The residue that stands out on this site is a tryptophan in a loop of the target, a broad aromatic surface followed directly by a proline, an asparagine and a glycine. The target is molybdopterin-guanine dinucleotide biosynthesis protein A from bacteria, possibly one domain of it, and the binder is a nanobody. Structures and binding changes alike were computed, and no experiment has confirmed which way any of them goes.

Target sequence: MLQDITFVEPLNNYQLHLRFEDNLEGIIDLQKQIEFSGVFEPLKNPDYFAQVKVNPELGTIQWPNGADLDPDVLYAALEI

Starting nanobody: EVQLVESGGGLVQAGGSLRLSCVASGISFNLDTMAWYRQPPGNERDWVATIVGSSTYYADSVKGRFTVSRDNAKNTLYLQMNSLEPEDTATYYCWDWDADIWGQGTLVTVSS

Computed backbone of the complex, before any changes:
């Protein structure tokens, strides 16, 4: 595990503002990173999408149905 | 101090129904984003249902059988459970997503 996510802010158009513990920070278009299907299907609803929080025990972001994302994937997306 | 208290659990025959309640006490809460989870004996806690505003979401295993609802005037979240199966046996917890507060749980036992 390279870095934990320490901050998330949901933005318009399914974008997320993320910051990692090493201070890497940026905006991800989540629609380009994952498919909104299965446990992620509720993300299609903007009000549900906006419920995202950091789970410090997992070191990543999570939604109310328990779905989470691999922080290493998100970190790599910001490095580009 | 804010607390969530579940009730309505008990022993029920397969095919039966139960309605669980989760009452928020202490400071009035906004119950916009709430969830039900369950923990089967000897297993990890599983997501059951979530309500966000007026929208509801369900785990595949309970879809069509369980309904989540809330009464904001009573600060109460409900879970209506129909067509219960032995696999639904678990301790059921409510969760206030915004406050990150869990209830103490209510045991549901479904006998065959």
């Amino acid at each position: 595990m390279l870095q934990d996510i320490t901050f998330v802010e949901p933005l318009n158009n399914y974008q997320l503002h993320l910051r990692f513990e090493d201070n890497l920070e940026g905006i991800i278009d989540l629609q380009k990173q994952i498919e909104f299907s299965g446990v992620f299907e509720p993300l299609k609803n903007p009000d549900y999408f906006a419920q995202v929080k950091v789970n410090p025990e997992l070191g990543t972001i999570q939604w109310p149905n328990g779905a989470d994302l691999d922080p290493d994937v998100l970190y790599a997306a910001l490095e580009i | 101090e804010v607390q969530l208290v579940e009730s309505g659990g008990g022993l029920v025959q397969a095919g039966g129904s139960l309605r669980l309640s989760c009452v928020a006490s202490g400071i009035s809460f906004n119950l916009d984003t709430m969830a039900w989870y369950r923990q089967p004996p000897g297993n990890e806690r599983d997501w059951v249902a979530t309500i966000v505003g007026s929208s509801t979401y369900y785990a595949d295993s309970v879809k069509g059988r369980f309904t989540v609802s809330r009464d904001n005037a009573k600060n109460t979240l409900y879970l209506q459970m129909n067509s219960l199966e032995p696999e639904d046996t678990a301790t059921y917890y409510c969760w206030d997503w915004d406050a990150d507060i869990w209830g103490q749980g209510t045991l549901v036992t479904v006998s065959s």

Residues are numbered sequentially along each chain, so the nanobody numbers don't follow an antibody scheme. The tryptophan is the target's W63, followed by P64, N65 and G66. Around it lie Q51, K53 and Q62, and further along are P42, N45, D47 and Y48. The patch is therefore mixed: some aromatic and proline surface, several polar side chains, one acid (D47) and one base (K53).

In the starting model, the binder's W97 in CDR3 covered the W63 region, packing on Q51, K53, Q62, W63 and P64. Its side chain also hydrogen-bonded to the backbone of Q51, while its own backbone bonded to K53, as did the backbone of D98. T33 in CDR1 sat over Q51 and P64. From CDR2, V52 packed on Y48 and Q51, and Y57 reached P42, N45 and Y48. Two framework residues completed the contact: Y37 hydrogen-bonded to the backbone of P64 and G66, and W47 packed on N65.

### Variant 1: T33L

T33 in the binder's CDR1 hydrogen-bonded to the target's Q51 and packed on Q51 and P64. The substitution traded its small hydroxyl-bearing side chain for a larger, purely greasy one. Predicted binding was weaker, so the starting design remained the running best. The model gave no dependable placement for L33, so its contacts can't be read. A likely factor is that leucine has no group able to hydrogen-bond with Q51.

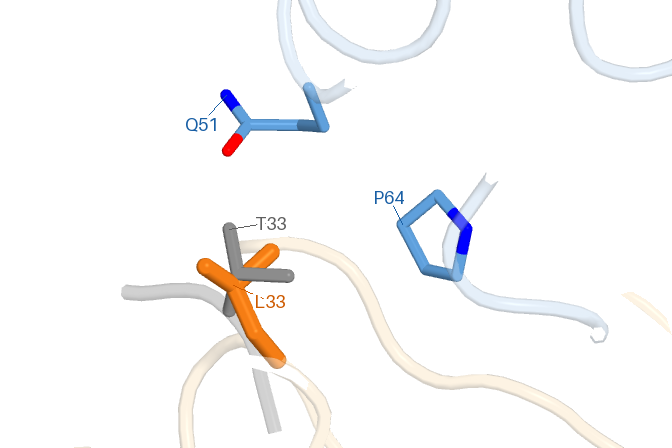
Close-up of T33L, with the old side chain in gray, the new one in orange and the target's Q51 and P64 in blue. Here and below, any dashes link polar atoms that lie close in one sampled model; some don't hold up in repeat predictions, and the text doesn't count them.

### Variant 2: T33D/A35F

This variant changed T33 again, this time to an acid, along with A35, a CDR1 residue that made only marginal contact with the target's P64. The modelled interaction got much weaker, and the running best was unchanged. Neither new side chain had a trustworthy position. A negative charge beside Q51 and P64 has no obvious partner, and phenylalanine is far bulkier than alanine, but the two substitutions were made together and the blame can't be divided.

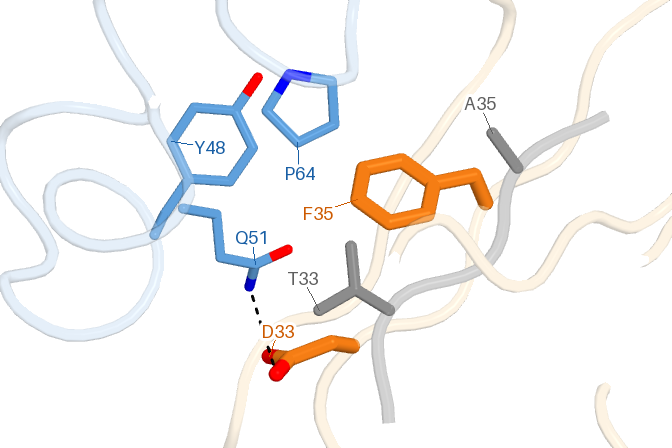
Close-up of T33D and A35F, with the target's Y48, Q51 and P64.

### Variant 3: Y57F

Y57 in CDR2 packed on the target's P42 and Y48 and hydrogen-bonded to N45. Phenylalanine keeps the ring and drops only the hydroxyl. The variant came out ahead in the prediction and became the new running best, so F57 was carried forward. F57 packed on P42, N45 and Y48, and V52 nearby now also packed on D47. The hydrogen bond was gone, yet the prediction improved. Perhaps the hydroxyl's bond to N45 didn't repay the cost of stripping water from it, leaving the ring to do the useful work.

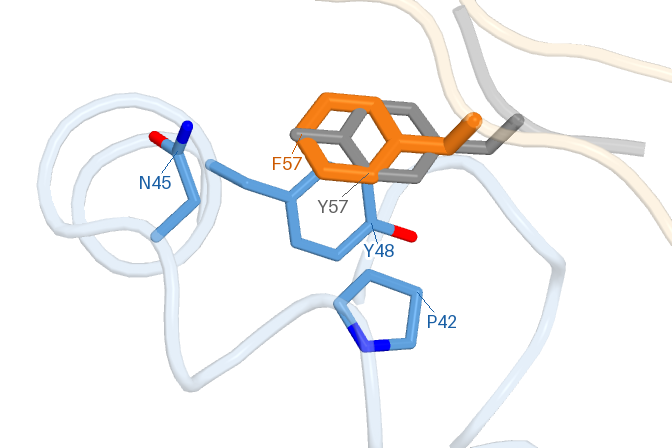
Close-up of Y57F, with the target's P42, N45 and Y48.

### Variant 4: T33S

Back at T33, which still bonded to Q51 and packed on Q51 and P64, serine keeps the hydroxyl and removes one methyl group. It was expected to be a weaker binder, and T33 stayed. S33 held its hydrogen bond to Q51 but lost the packing on Q51 and P64, and V52 no longer packed on D47. This is a useful comparison with T33L: the hydroxyl alone was not enough, which suggests that threonine's methyl group contributes too.

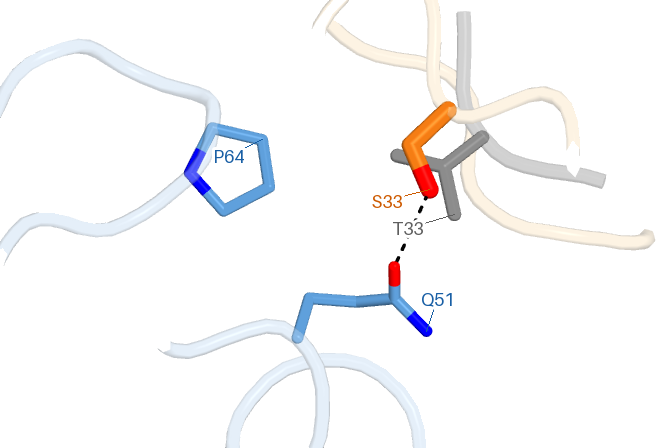
Close-up of T33S, with the target's Q51 and P64.

### Variant 5: W97S

W97 in CDR3 packed on the target's K53, Q62, W63 and P64. Its side chain hydrogen-bonded to the backbone of Q51, and its backbone bonded to K53. Serine removes nearly all of that surface. Predicted binding was far weaker, and the running best kept W97. No reliable pose emerged for S97. The simplest inference is that a tiny polar side chain can't replace a large aromatic one against W63 and its neighbors.

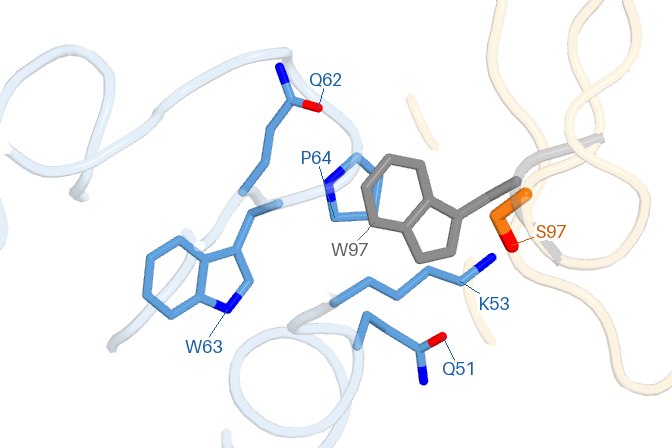
Close-up of W97S, the variant laid onto the earlier design's pose, with the target's Q51, K53, Q62, W63 and P64.

### Variant 6: T33M

Here T33, with its hydrogen bond to Q51 and its packing on Q51 and P64, gave way to a long, flexible, mostly nonpolar side chain. The modelled interaction became much weaker, so the substitution was dropped. M33 could not be placed with confidence. Like leucine, methionine is larger than threonine and lacks the hydroxyl, and either difference could matter.

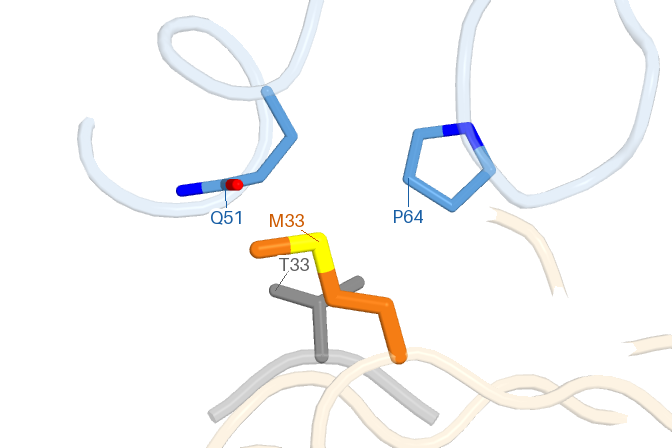
Close-up of T33M, with the target's Q51 and P64.

### Variant 7: V52W

V52 in CDR2 packed on the target's D47 and Q51. Tryptophan offers far more surface at the same spot. Even so, the variant fell far behind in the prediction, and V52 was retained. W52 did pack on D47, Y48 and Q51, while W47 gained packing on the target's V39 and the binder's T50 gained packing on N65. In exchange, T33 lost its hydrogen bond to and packing on Q51, and Y37 lost its bond to the backbone of P64. The added bulk may have shifted the binder, gaining surface locally at its neighbors' expense.

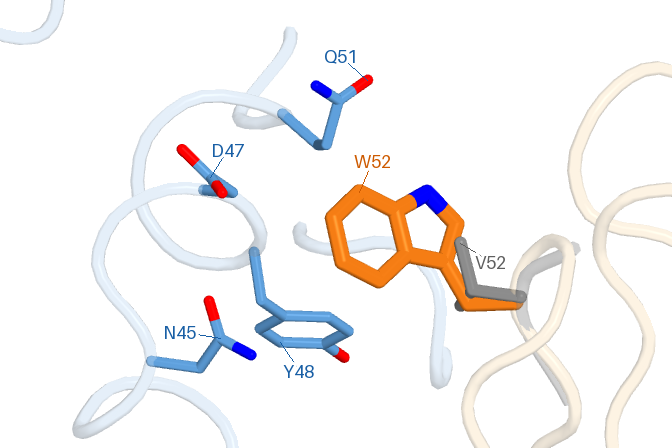
Close-up of V52W, the old binder laid onto the new pose, with the target's N45, D47, Y48 and Q51.

### Variant 8: S55Y

S55 in CDR2 hydrogen-bonded to the target's N45. Tyrosine brings a large ring to this polar corner. It was expected to be a weaker binder, and the running best stood. Y55 packed on N45 and D47, but the hydrogen bond to N45 was lost. An aromatic ring gains little from an amide and an acid, so the exchange was probably a poor one.

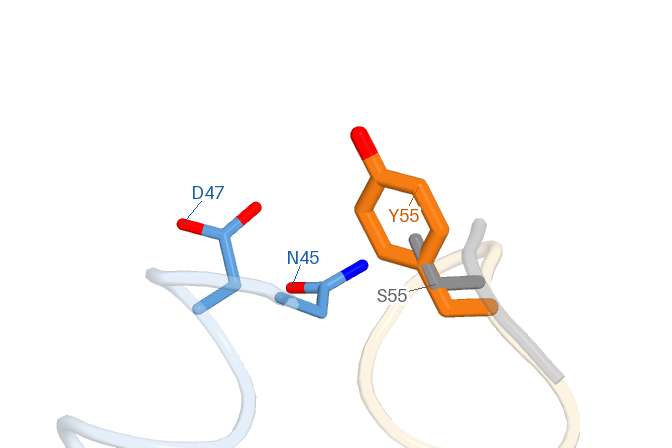
Close-up of S55Y, with the target's N45 and D47.

### Variant 9: W97F

W97 was changed again, now to a smaller aromatic. The old residue packed on K53, Q62, W63 and P64, bonded through its side chain to the backbone of Q51, and bonded through its backbone to K53. Predicted binding was essentially level, and W97 was kept. F97 retained the packing and the backbone bond to K53 but lost the bond to Q51. T33 also lost its contacts with Q51, and Y37 its bond to P64, while Y37 and T50 packed on N65 and W47 on V39. An aromatic ring seems to be the main need here. Since V52W lost the same T33 and Y37 contacts and fell much further, those losses alone can't explain its result.

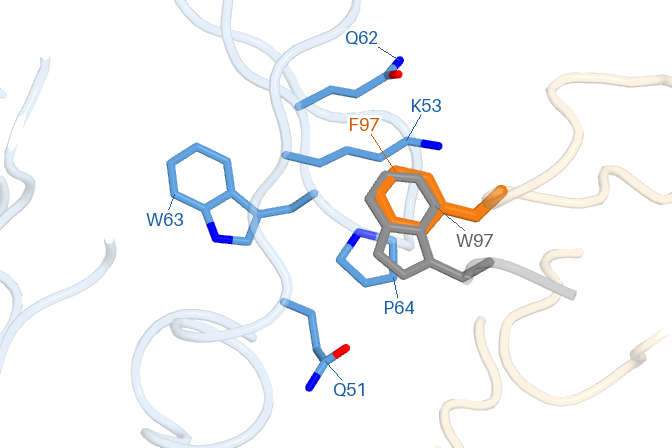
Close-up of W97F, with the target's Q51, K53, Q62, W63 and P64.

### Variant 10: V52L/W95P

V52 packed on the target's D47 and Q51, and W95 in CDR3 only grazed P64. Both were replaced at once, one by a slightly larger greasy residue and the other by a rigid proline. The modelled interaction was far weaker, and neither substitution was kept. Neither new residue had a dependable pose. Proline restricts the backbone and could have disturbed CDR3, but leucine was never tested alone, so its share is unknown.

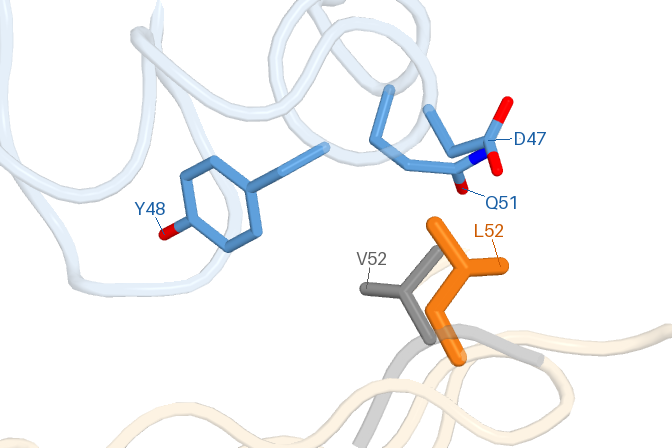
Close-up of V52L, with the target's D47, Y48 and Q51.

### Variant 11: A35P

A35 in CDR1 made only slight contact with the target's P64, and here proline took its place. The prediction barely moved, and the running best kept A35. P35 touched P64 just as lightly, which fits a position that contributes little directly to the interface.

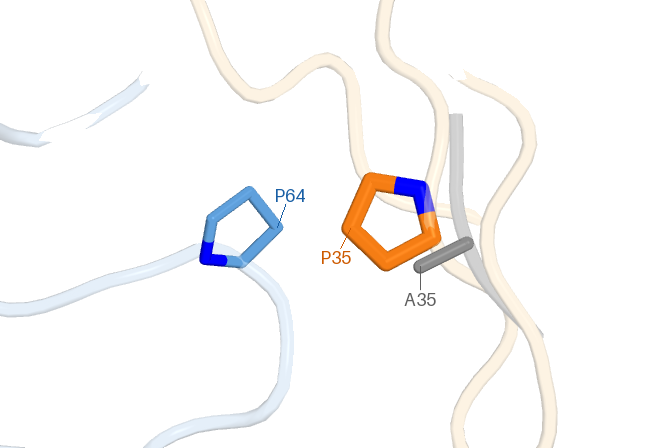
Close-up of A35P, with the target's P64.

### Variant 12: D98E

D98 in CDR3 contacted the target through its backbone, which hydrogen-bonded to K53. Glutamate keeps the negative charge and lengthens the side chain. The variant came out behind in the prediction, and D98 remained. E98 made the same backbone bond to K53, so the contacts don't explain the drop.

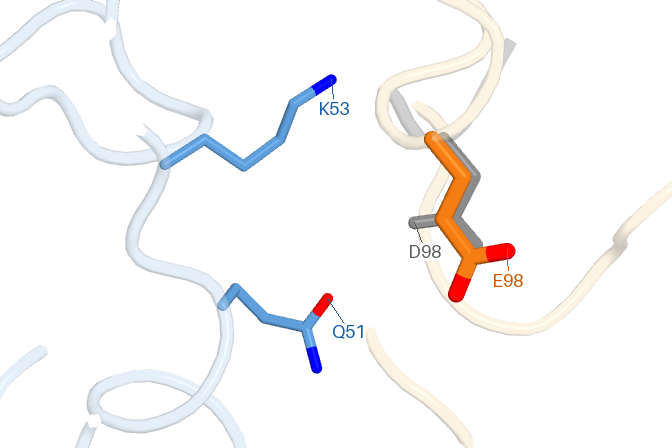
Close-up of D98E, with the target's Q51 and K53.

### Variant 13: A99R

A99 in CDR3 had no steady contact with the target, and arginine gave it length and a positive charge. Predicted binding was stronger, and R99 joined F57 in the running best. The contacts don't account for this: R99 only brushed K53, which is also positively charged, and S55 lost its hydrogen bond to N45. The target as a whole carries many more acidic than basic residues, so a general charge attraction is possible but unproven.

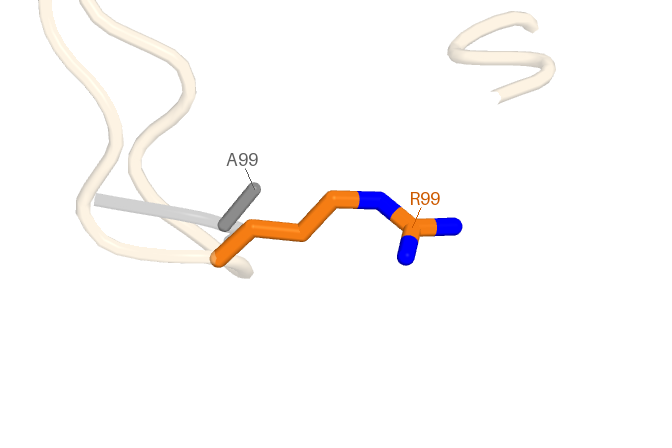
Close-up of A99R, with no target residue close enough to be drawn.

### Variant 14: S55N/F57W

In the running best, S55 now made only light contact with the target's N45, while F57 packed on P42, N45 and Y48. The variant gave both positions larger side chains of similar character. It was expected to bind about as well as before, so neither substitution was adopted. N55 lightly touched N45 and D47, and W57 packed on the same three residues as F57. The larger ring seems to have added nothing useful, although an opposing effect from N55 could be hidden.

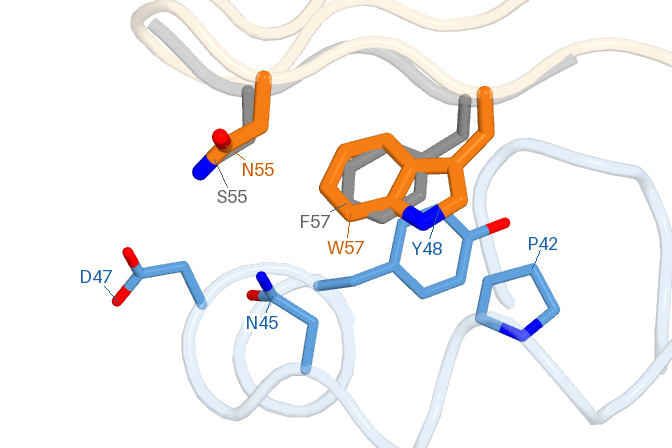
Close-up of F57W and S55N, with the target's P42, N45, D47 and Y48.

### Variant 15: S55Q/W97N

S55 still touched N45 lightly. W97 packed on Q51, K53, Q62, W63 and P64, with its side chain bonded to the backbone of Q51 and its backbone to K53. Both became polar amides. The modelled interaction got much weaker, and the running best was untouched. Neither new residue settled into a believable position. Losing the aromatic at 97 is the likelier cause, given how W97S fared, but S55Q was not tested separately.

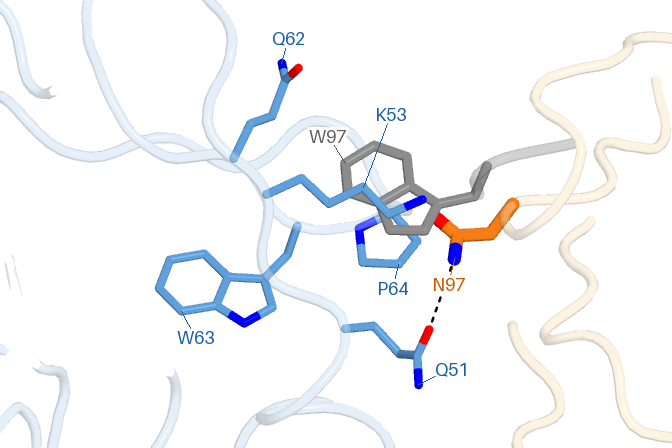
Close-up of W97N, with the target's Q51, K53, Q62, W63 and P64.

### Variant 16: F29I/G53R

Neither F29 in CDR1 nor G53 in CDR2 had a steady contact with the target. The variant put a smaller greasy residue at 29 and a long, positively charged one at 53. It came out ahead in the prediction and became the running best, with both substitutions kept. R53 formed a salt bridge with the target's D47, V52 also packed on Y48, and S55 regained its hydrogen bond to N45. I29 still touched nothing steadily. Pairing opposite charges is a plausible reason for the gain, but F29I was never separated from it.

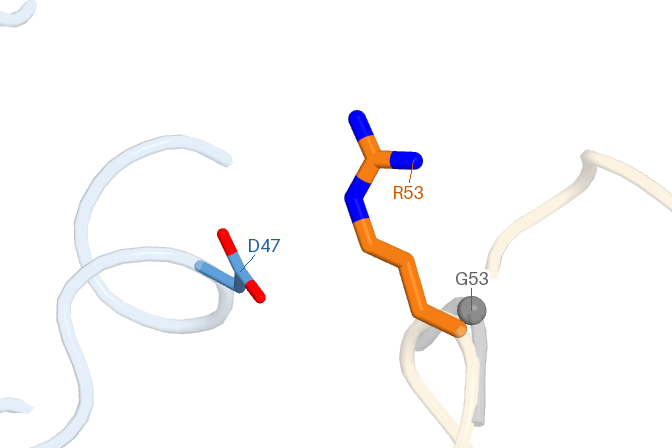
Close-up of G53R, with the target's D47.

That last variant was the best overall. It carried Y57F, A99R, F29I and G53R, and was predicted to bind far more strongly than the starting design.

Final nanobody: EVQLVESGGGLVQAGGSLRLSCVASGISINLDTMAWYRQPPGNERDWVATIVRSSTFYADSVKGRFTVSRDNAKNTLYLQMNSLEPEDTATYYCWDWDRDIWGQGTLVTVSS

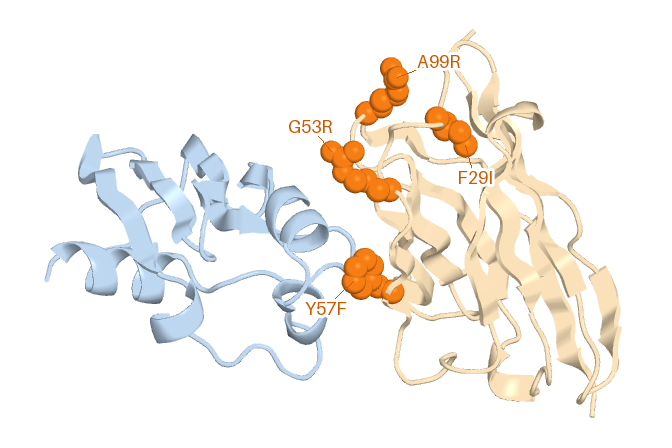
The whole final complex, with the target in pale blue, the binder in pale orange and the side chains that differ from the start as orange spheres.

### What this target wants from a binder

The predictions favor a large aromatic at binder position 97, against Q51, K53, Q62, W63 and P64. Tryptophan and phenylalanine came out level, while serine fell far behind, as did asparagine in a paired variant. Position 33 favors threonine, small enough to fit and able both to hydrogen-bond to Q51 and to pack. Serine, leucine and methionine all did worse there, as did aspartate alongside a second change.

Position 57 wants a flat aromatic over P42, N45 and Y48, with no need for a hydroxyl. Position 52 favors compact valine; tryptophan was much worse despite its extra contact, and leucine remains unresolved. Near N45, position 55 suits a small polar residue better than tyrosine. Arginine at 53 is a promising partner for D47, with the caveat that F29I came with it. Arginine at 99 also helped, and aspartate at 98 was preferred to glutamate, both for reasons the contacts don't show. Y37 and W47 contact the loop from P64 to G66 but were never varied.

The things to avoid are small or polar replacements at 97, greasy ones at 33, and bulk at 52 added simply to cover more surface.